The target was a DUF2190 domain-containing protein from Hyphomicrobiales, with the sequence: MGLNRKLPARDAGYQNVQYLRKTIGVADMAKVVKLGTIPAGALILKPQSGVQVNTVFNSATTTVLDIGSAADGDLYATDLDVKTAAAFVPLDEAVSMVVTVDTELTCTLAETGTAATAGSAVVVIAFLPNN

The starting design was a helical minibinder of 94 residues: QLHMLMFQVYMVIYLVAKYPGDKKILDFLAKIAVMVRKRIKKEIKRVKREIAEYEAQGMEDSEEYRYLKEELKILERLLARIERLIKKIDKMLA

This is the structural model for those sequences.
């Protein structure tokens, strides 16, 4: 109890996975969707991060998703396929998963062909904060 | 890698110009163009990582650094070209 009684429980040797979670759909097409902010020093858990497609997007030709930041919109994932299967599609970039500065993450859907009328997915970014 | 990506972009440009009224061919070319765009984006990231490694080691005077910087410029122009091409094909499919 000594030195830790003035600190939050997570500073007293507990490390908890936190996450950003955002549901996206057809209304978000071609829009930069804000996912939330990852604090400096955090580690993104790459195998647990990505997009869960619940209803495939039915754009006639392609539907793809980028995941990144305002400065680099595909920093963590580039043109992930959200049309072919209702499945989890993980982050696919080989960039460092250590976040060096407070970073707001974003995602952006893009399509080709006749516009989608259906589609639903959940973007999840799991991370360990550096505190 | 750069040479192959350039070939792929120019081949799609050529085929779009050759078959402008064939919606089945254009549909296929749009799928190819998006795949090529993904490859260009990933190559840009690879080249940027190598540039950053040279900069971190203070090797900006090397011939390899100069070639990487030039490769990046070409890749960024190629990305802009394929993005315009995808938008063009998409309008033609409408």
């Amino acid at each position: 109890m000594g030195l830790n009684r003035k600190l939050p429980a997570r500073d007293a040797g507990y490390q908890n996975v936190q996450y950003l979670r955002k549901t996206i759909g057809v209304a978000d097409m071609a829009k930069v969707v804000k996912l939330g902010t990852i604090p400096a020093g955090a580690l993104i858990l790459k195998p647990q991060s990505g997009v869960q497609v619940n209803t495939v997007f039915n754009s006639a030709t392609t539907t793809v998703l980028d995941i990144g930041s305002a400065a680099d919109g595909d920093l963590y994932a580039t043109d992930l396929d959200v049309k072919t299967a209702a499945a989890f599609v993980p982050l696919d970039e080989a960039v460092s998963m250590v976040v060096t500065v407070d970073t707001e993450l974003t995602c952006t859907l893009a399509e080709t062909g006749t516009a989608a009328t259906a589609g639903s997915a959940v973007v999840v970014i799991a991370f360990l904060p550096n505190n | 890698q750069l040479h192959m990506l350039m070939f792929q972009v120019y081949m799609v440009i050529y085929l779009v110009a050759k078959y402008p009224g064939d919606k089945k061919i254009l549909d296929f070319l749009a799928k190819i163009a998006v795949m090529v765009r993904k490859r260009i984006k990933k190559e840009i990231k690879r080249v940027k990582r190598e540039i950053a490694e040279y900069e971190a080691q203070g090797m900006e005077d090397s011939e390899e650094y100069r070639y990487l910087k030039e490769e990046l410029k070409i890749l960024e122009r190629l990305l802009a070209r394929i993005e315009r091409l995808i938008k063009k094909i998409d309008k033609m499919l409408a």

The site had an acidic region, formed by target residues D66, D72, D74, D79, D92 and E93, and a threonine-rich patch around T61, T62 and T112. The binder's second helix spanned both, placing D27, K31 and V34 on the threonines and R37, K38, K41, K42 and K45 against the carboxylates. All structures and effects on binding were computed, not measured. Each step made one substitution in the template, meaning the best design obtained up to that point.

The first step, D90F in the binder's third helix, was predicted to be highly deleterious. The aspartate had rested against target T112 and hydrogen-bonded to the backbone of G113. Phenylalanine is bulkier and its side chain cannot form that bond, either of which may have mattered, but the variant could not be placed reliably on the target. The starting design remained the template.

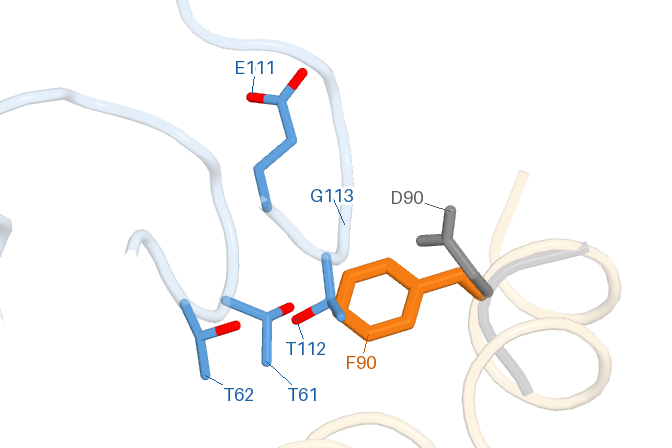
D90F laid onto the template's pose near target T61, T112 and G113, with the old side chain gray, the new one orange and target residues blue. The close-ups each come from a single predicted structure, whose polar contacts are dashed; the text counts only contacts that most of the models share.

With M35R, in the second helix, predicted binding was essentially unchanged. Neither methionine nor arginine made lasting contact with the target, so the added positive charge apparently found no partner. The substitution was not kept.

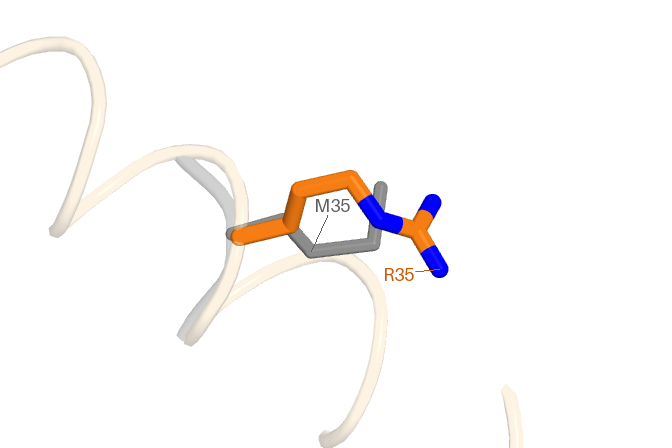
M35R, with no target residue close enough to be drawn.

K38R was predicted to be neutral. Lysine had lain against target T78 and D79 and formed a salt bridge with D92. Arginine preserved the bridge and the contact with D79, while meeting T78 through a hydrogen bond to its backbone. Either basic side chain seemed adequate, and K38 stayed.

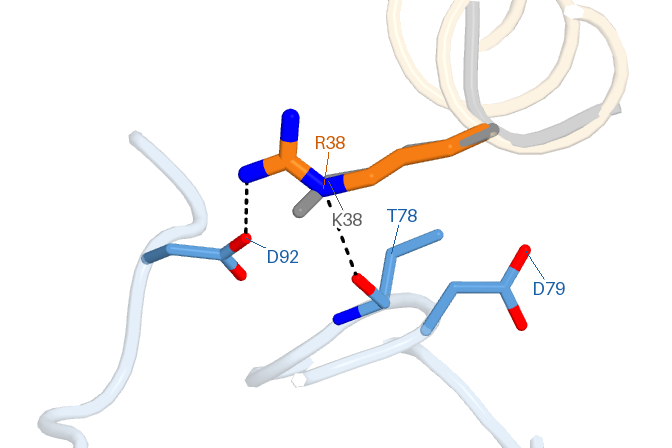
K38R beside target T78, D79 and D92.

One helical turn farther along, K41R made the modelled interaction stronger. Both residues formed salt bridges with target D66, D74 and D79 and leaned on T78, so the partners alone did not explain the gain. Arginine's broad guanidinium group may have engaged the clustered carboxylates with better geometry than lysine's compact amino group. This variant became the template.

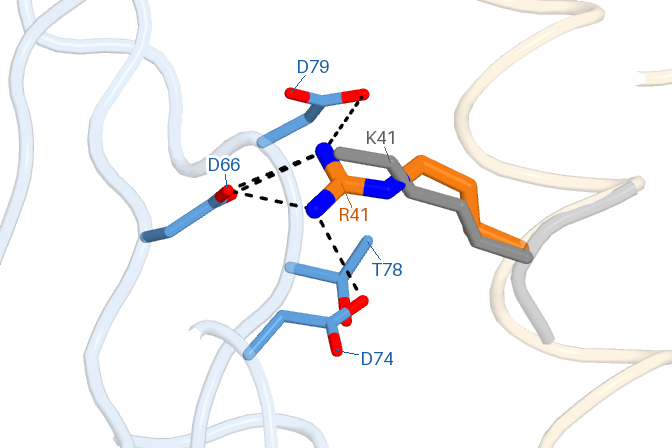
K41R among target D66, D74, T78 and D79.

Q1N, at the binder's amino terminus, left predicted binding about the same. Neither amide side chain engaged the target steadily from this loop position, and the template was retained.

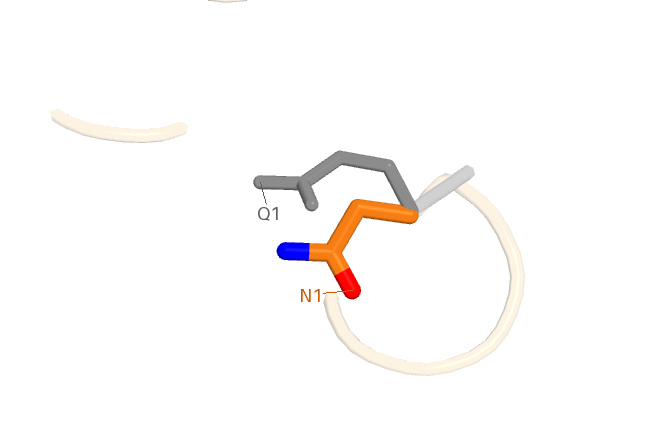
Q1N, with no target residue within drawing distance.

The next step, A30L in the second helix, was predicted to be beneficial. Alanine had only grazed target T61, whereas leucine packed against both T61 and T112. Threonine carries a methyl group as well as a hydroxyl, and the longer side chain probably buried some of this nonpolar surface. A30L joined K41R in the template.

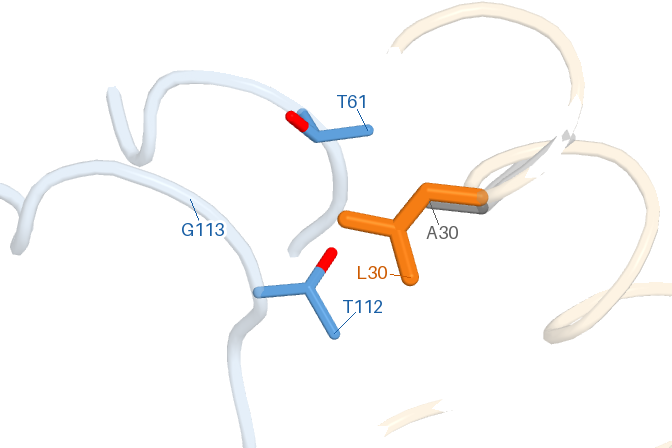
A30L beside target T61, T112 and G113.

Predicted binding was improved by K45H. In the template, lysine had formed salt bridges with target D72 and D74 and lain against D74 and E93. Histidine hydrogen-bonded to D72, D74 and E93 and nestled against D74, L75 and E93, although binder K38 lost a hydrogen bond to the backbone of target D79. The fit of the compact polar ring may have counted for more here than a full positive charge. The template now carried A30L+K41R+K45H.

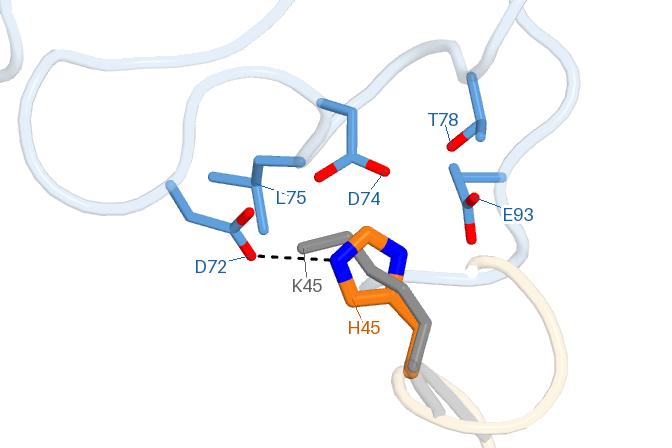
K45H among target D72, D74, L75 and E93.

With V34A, the modelled interaction became much weaker. Valine had sat against target T62, which alanine hardly reached. Binder D27 also lost its hydrogen bond to target T61, and binder L30 and K38 lost their packing against T112 and T78, respectively, while binder R49 gained contact with target V95. These scattered changes suggested that valine helped to seat the whole helix, and V34 was retained.

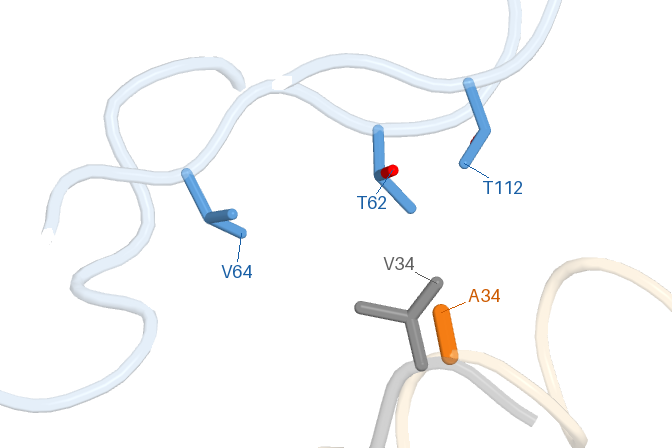
V34A near target T62, V64 and T112.

At the same position, V34N was predicted to be severely damaging. Asparagine maintained contact with target T62 and added a hydrogen bond to T112, and binder K38 regained its bond to the backbone of D79. However, K38 no longer packed against target T78, nor binder D90 against T112. Together with the alanine result, this implied a need for nonpolar bulk that extra hydrogen bonds could not replace. The template kept its valine.

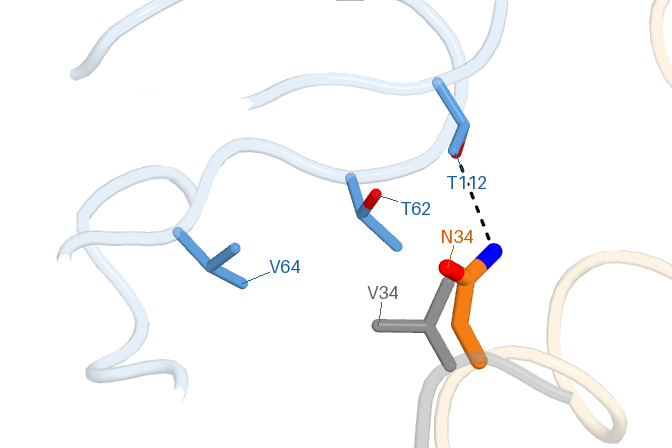
V34N near target T62, V64 and T112.

L30P sharply reduced predicted binding and was discarded. Proline still touched target T61 but lacked leucine's contact with T112, and the hydrogen bond from binder D27 to T61 disappeared. Because proline has no backbone amide hydrogen, it may also have distorted the helix.

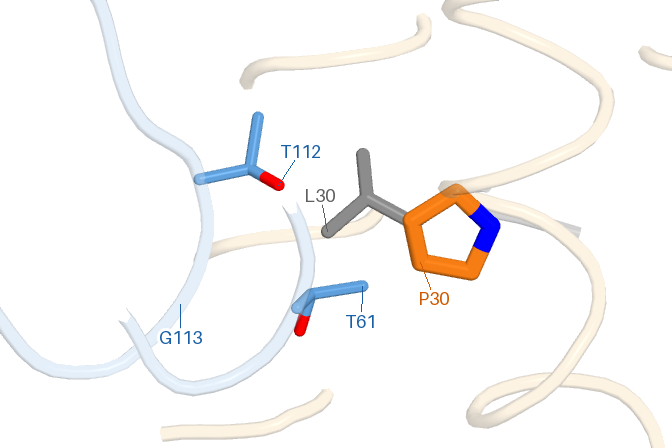
L30P beside target T61, T112 and G113.

The modelled interaction got weaker with K42Y. Lysine had formed salt bridges with target D92 and E93, hydrogen-bonded to the backbone of D92 and touched T78. Tyrosine merely rested on E93. An uncharged aromatic ring was apparently a poor exchange for a cation at this acidic loop, so K42 remained.

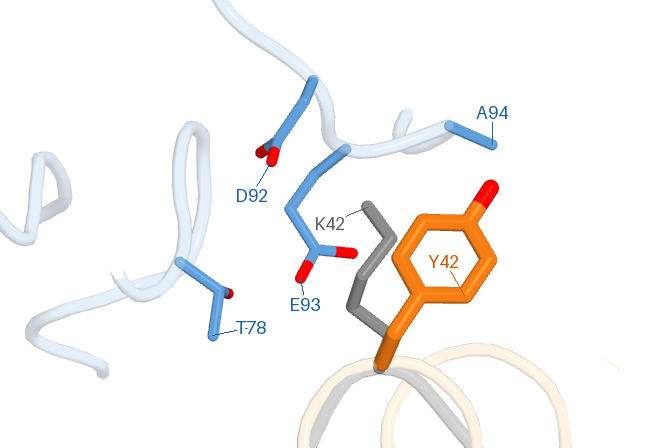
K42Y near target T78, D92, E93 and A94.

D27T was predicted to be tolerated, with no clear gain. Aspartate's hydrogen bond to target T61 gave way to a glancing contact, suggesting that this bond contributed little by itself. Its loss was therefore unlikely to be the main cause of the V34A and L30P results. The template was left as it was.

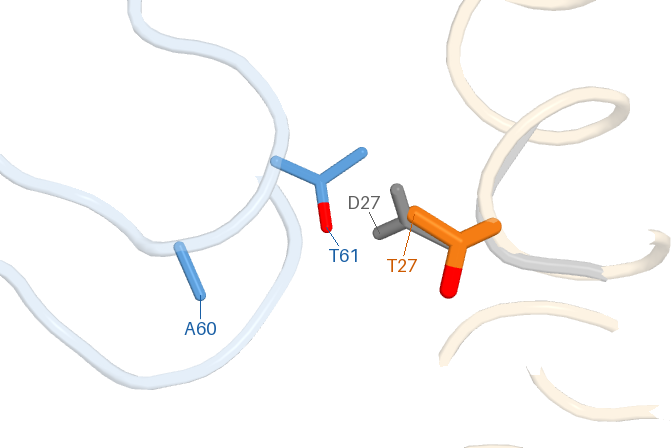
D27T beside target A60 and T61.

Predicted binding was greatly reduced by H45D. Histidine had hydrogen-bonded to target D72, D74 and E93, and aspartate put a negative charge at the position facing them. Repulsion was the likely cause, although no dependable model of the complex emerged to show the new contacts. H45 was kept.

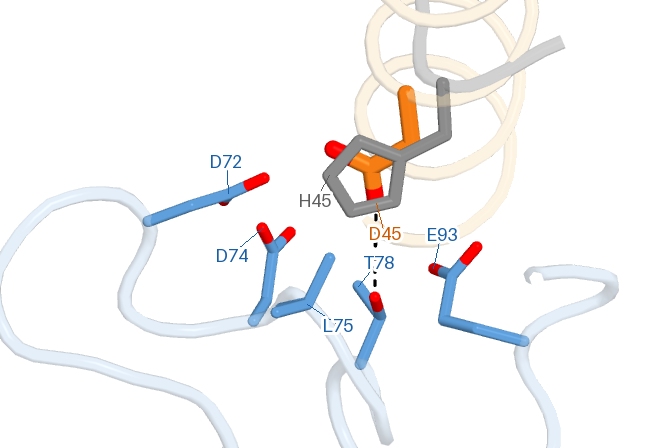
H45D with target D72, D74, L75 and E93.

R41Y was predicted to be strongly deleterious. Arginine had bridged target D66, D74 and D79, whereas the position of the tyrosine variant on the target was uncertain. Both lysine and arginine had supplied a positive charge to this cluster, and its removal plausibly explained the result. The template retained R41.

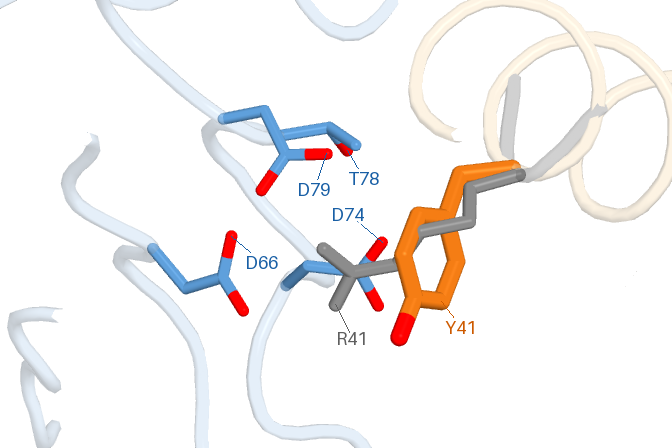
R41Y laid onto the template's pose, with target D66, D74, T78 and D79.

In the third helix, R84Y left the modelled interaction about as strong as before. Neither residue had a steady partner on the target, and the substitution was not adopted. This was the same chemical exchange as in the preceding step, illustrating how much its effect depended on location.

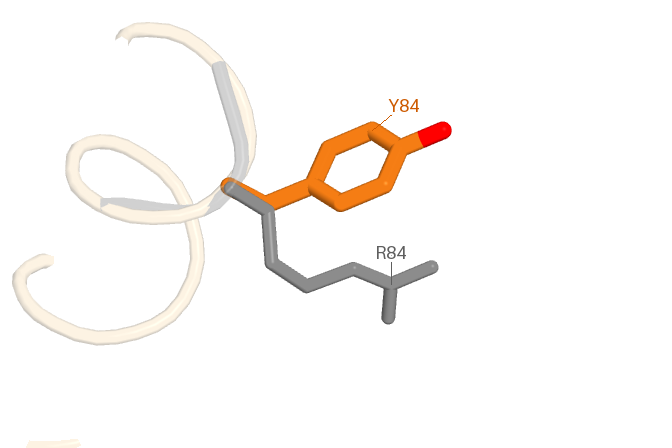
R84Y, with no target residue near enough to be shown.

R37P, in the middle of the second helix, made the modelled interaction far weaker. Arginine had formed a salt bridge with target D79, and the proline variant yielded no trustworthy binding arrangement. Loss of the charge and disruption of the helix were both plausible causes, which this step could not separate. R37 stayed in the template.

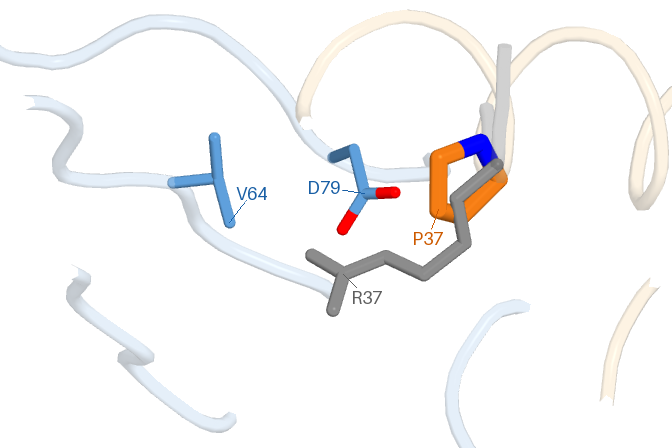
R37P laid onto the template's pose near target V64 and D79.

With H45R, predicted binding was reduced. In place of histidine's hydrogen bonds, arginine formed salt bridges with target D72, D74 and E93. It also bonded to the backbone of D74 and lay against L75, E93 and V95. Elsewhere, binder K38 gained a hydrogen bond to the backbone of target D79, and binder R49 lost contact with target A94. These contacts did not readily explain the decline. Since histidine had outperformed both lysine and arginine, a compact ring may have suited this spot better than a long cation, and H45 was retained.

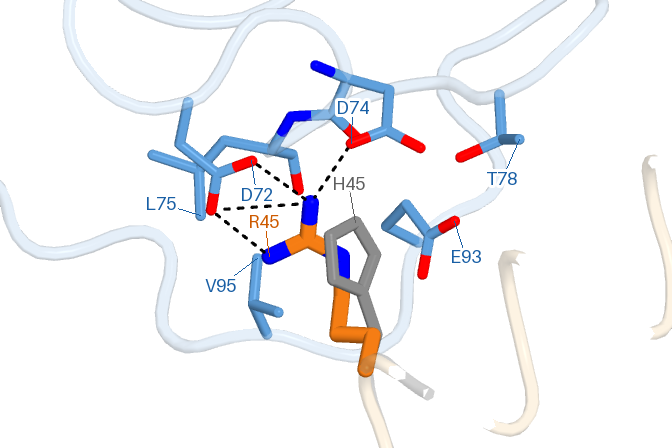
H45R among target D72, D74, L75, E93 and V95.

The best design overall carried A30L+K41R+K45H. Its predicted binding was greatly improved over the start, and its interface was modelled with confidence. Its sequence was: QLHMLMFQVYMVIYLVAKYPGDKKILDFLLKIAVMVRKRIRKEIHRVKREIAEYEAQGMEDSEEYRYLKEELKILERLLARIERLIKKIDKMLA

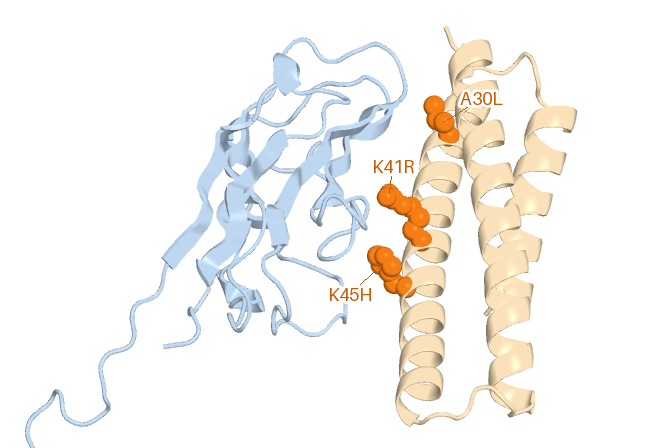
The whole final complex, with the target pale blue, the binder pale orange and the substituted side chains L30, R41 and H45 as orange spheres.

Taken together, the predictions favored a continuous helix that offered different chemistry to the two parts of the site. Against the target's threonines they favored aliphatic side chains large enough to pack: leucine at binder position 30 for T61 and T112, and valine at 34 for T62. Nearby, aspartate at binder position 90 was much preferred to phenylalanine, whereas position 27 accepted threonine.

Against the acidic region, they favored arginine at binder position 41, lysine or arginine at 38, lysine over tyrosine at 42, and histidine over either long basic residue at 45. Binder R37 also supplied a salt bridge, though it was compared only with proline. The substitutions away from the interface, at 1, 35 and 84, offered no predicted gain. The features to avoid, according to the predictions, were proline within the binding helix, a smaller or polar residue at 34, tyrosine in place of the cations at 41 and 42, and a negative charge at 45.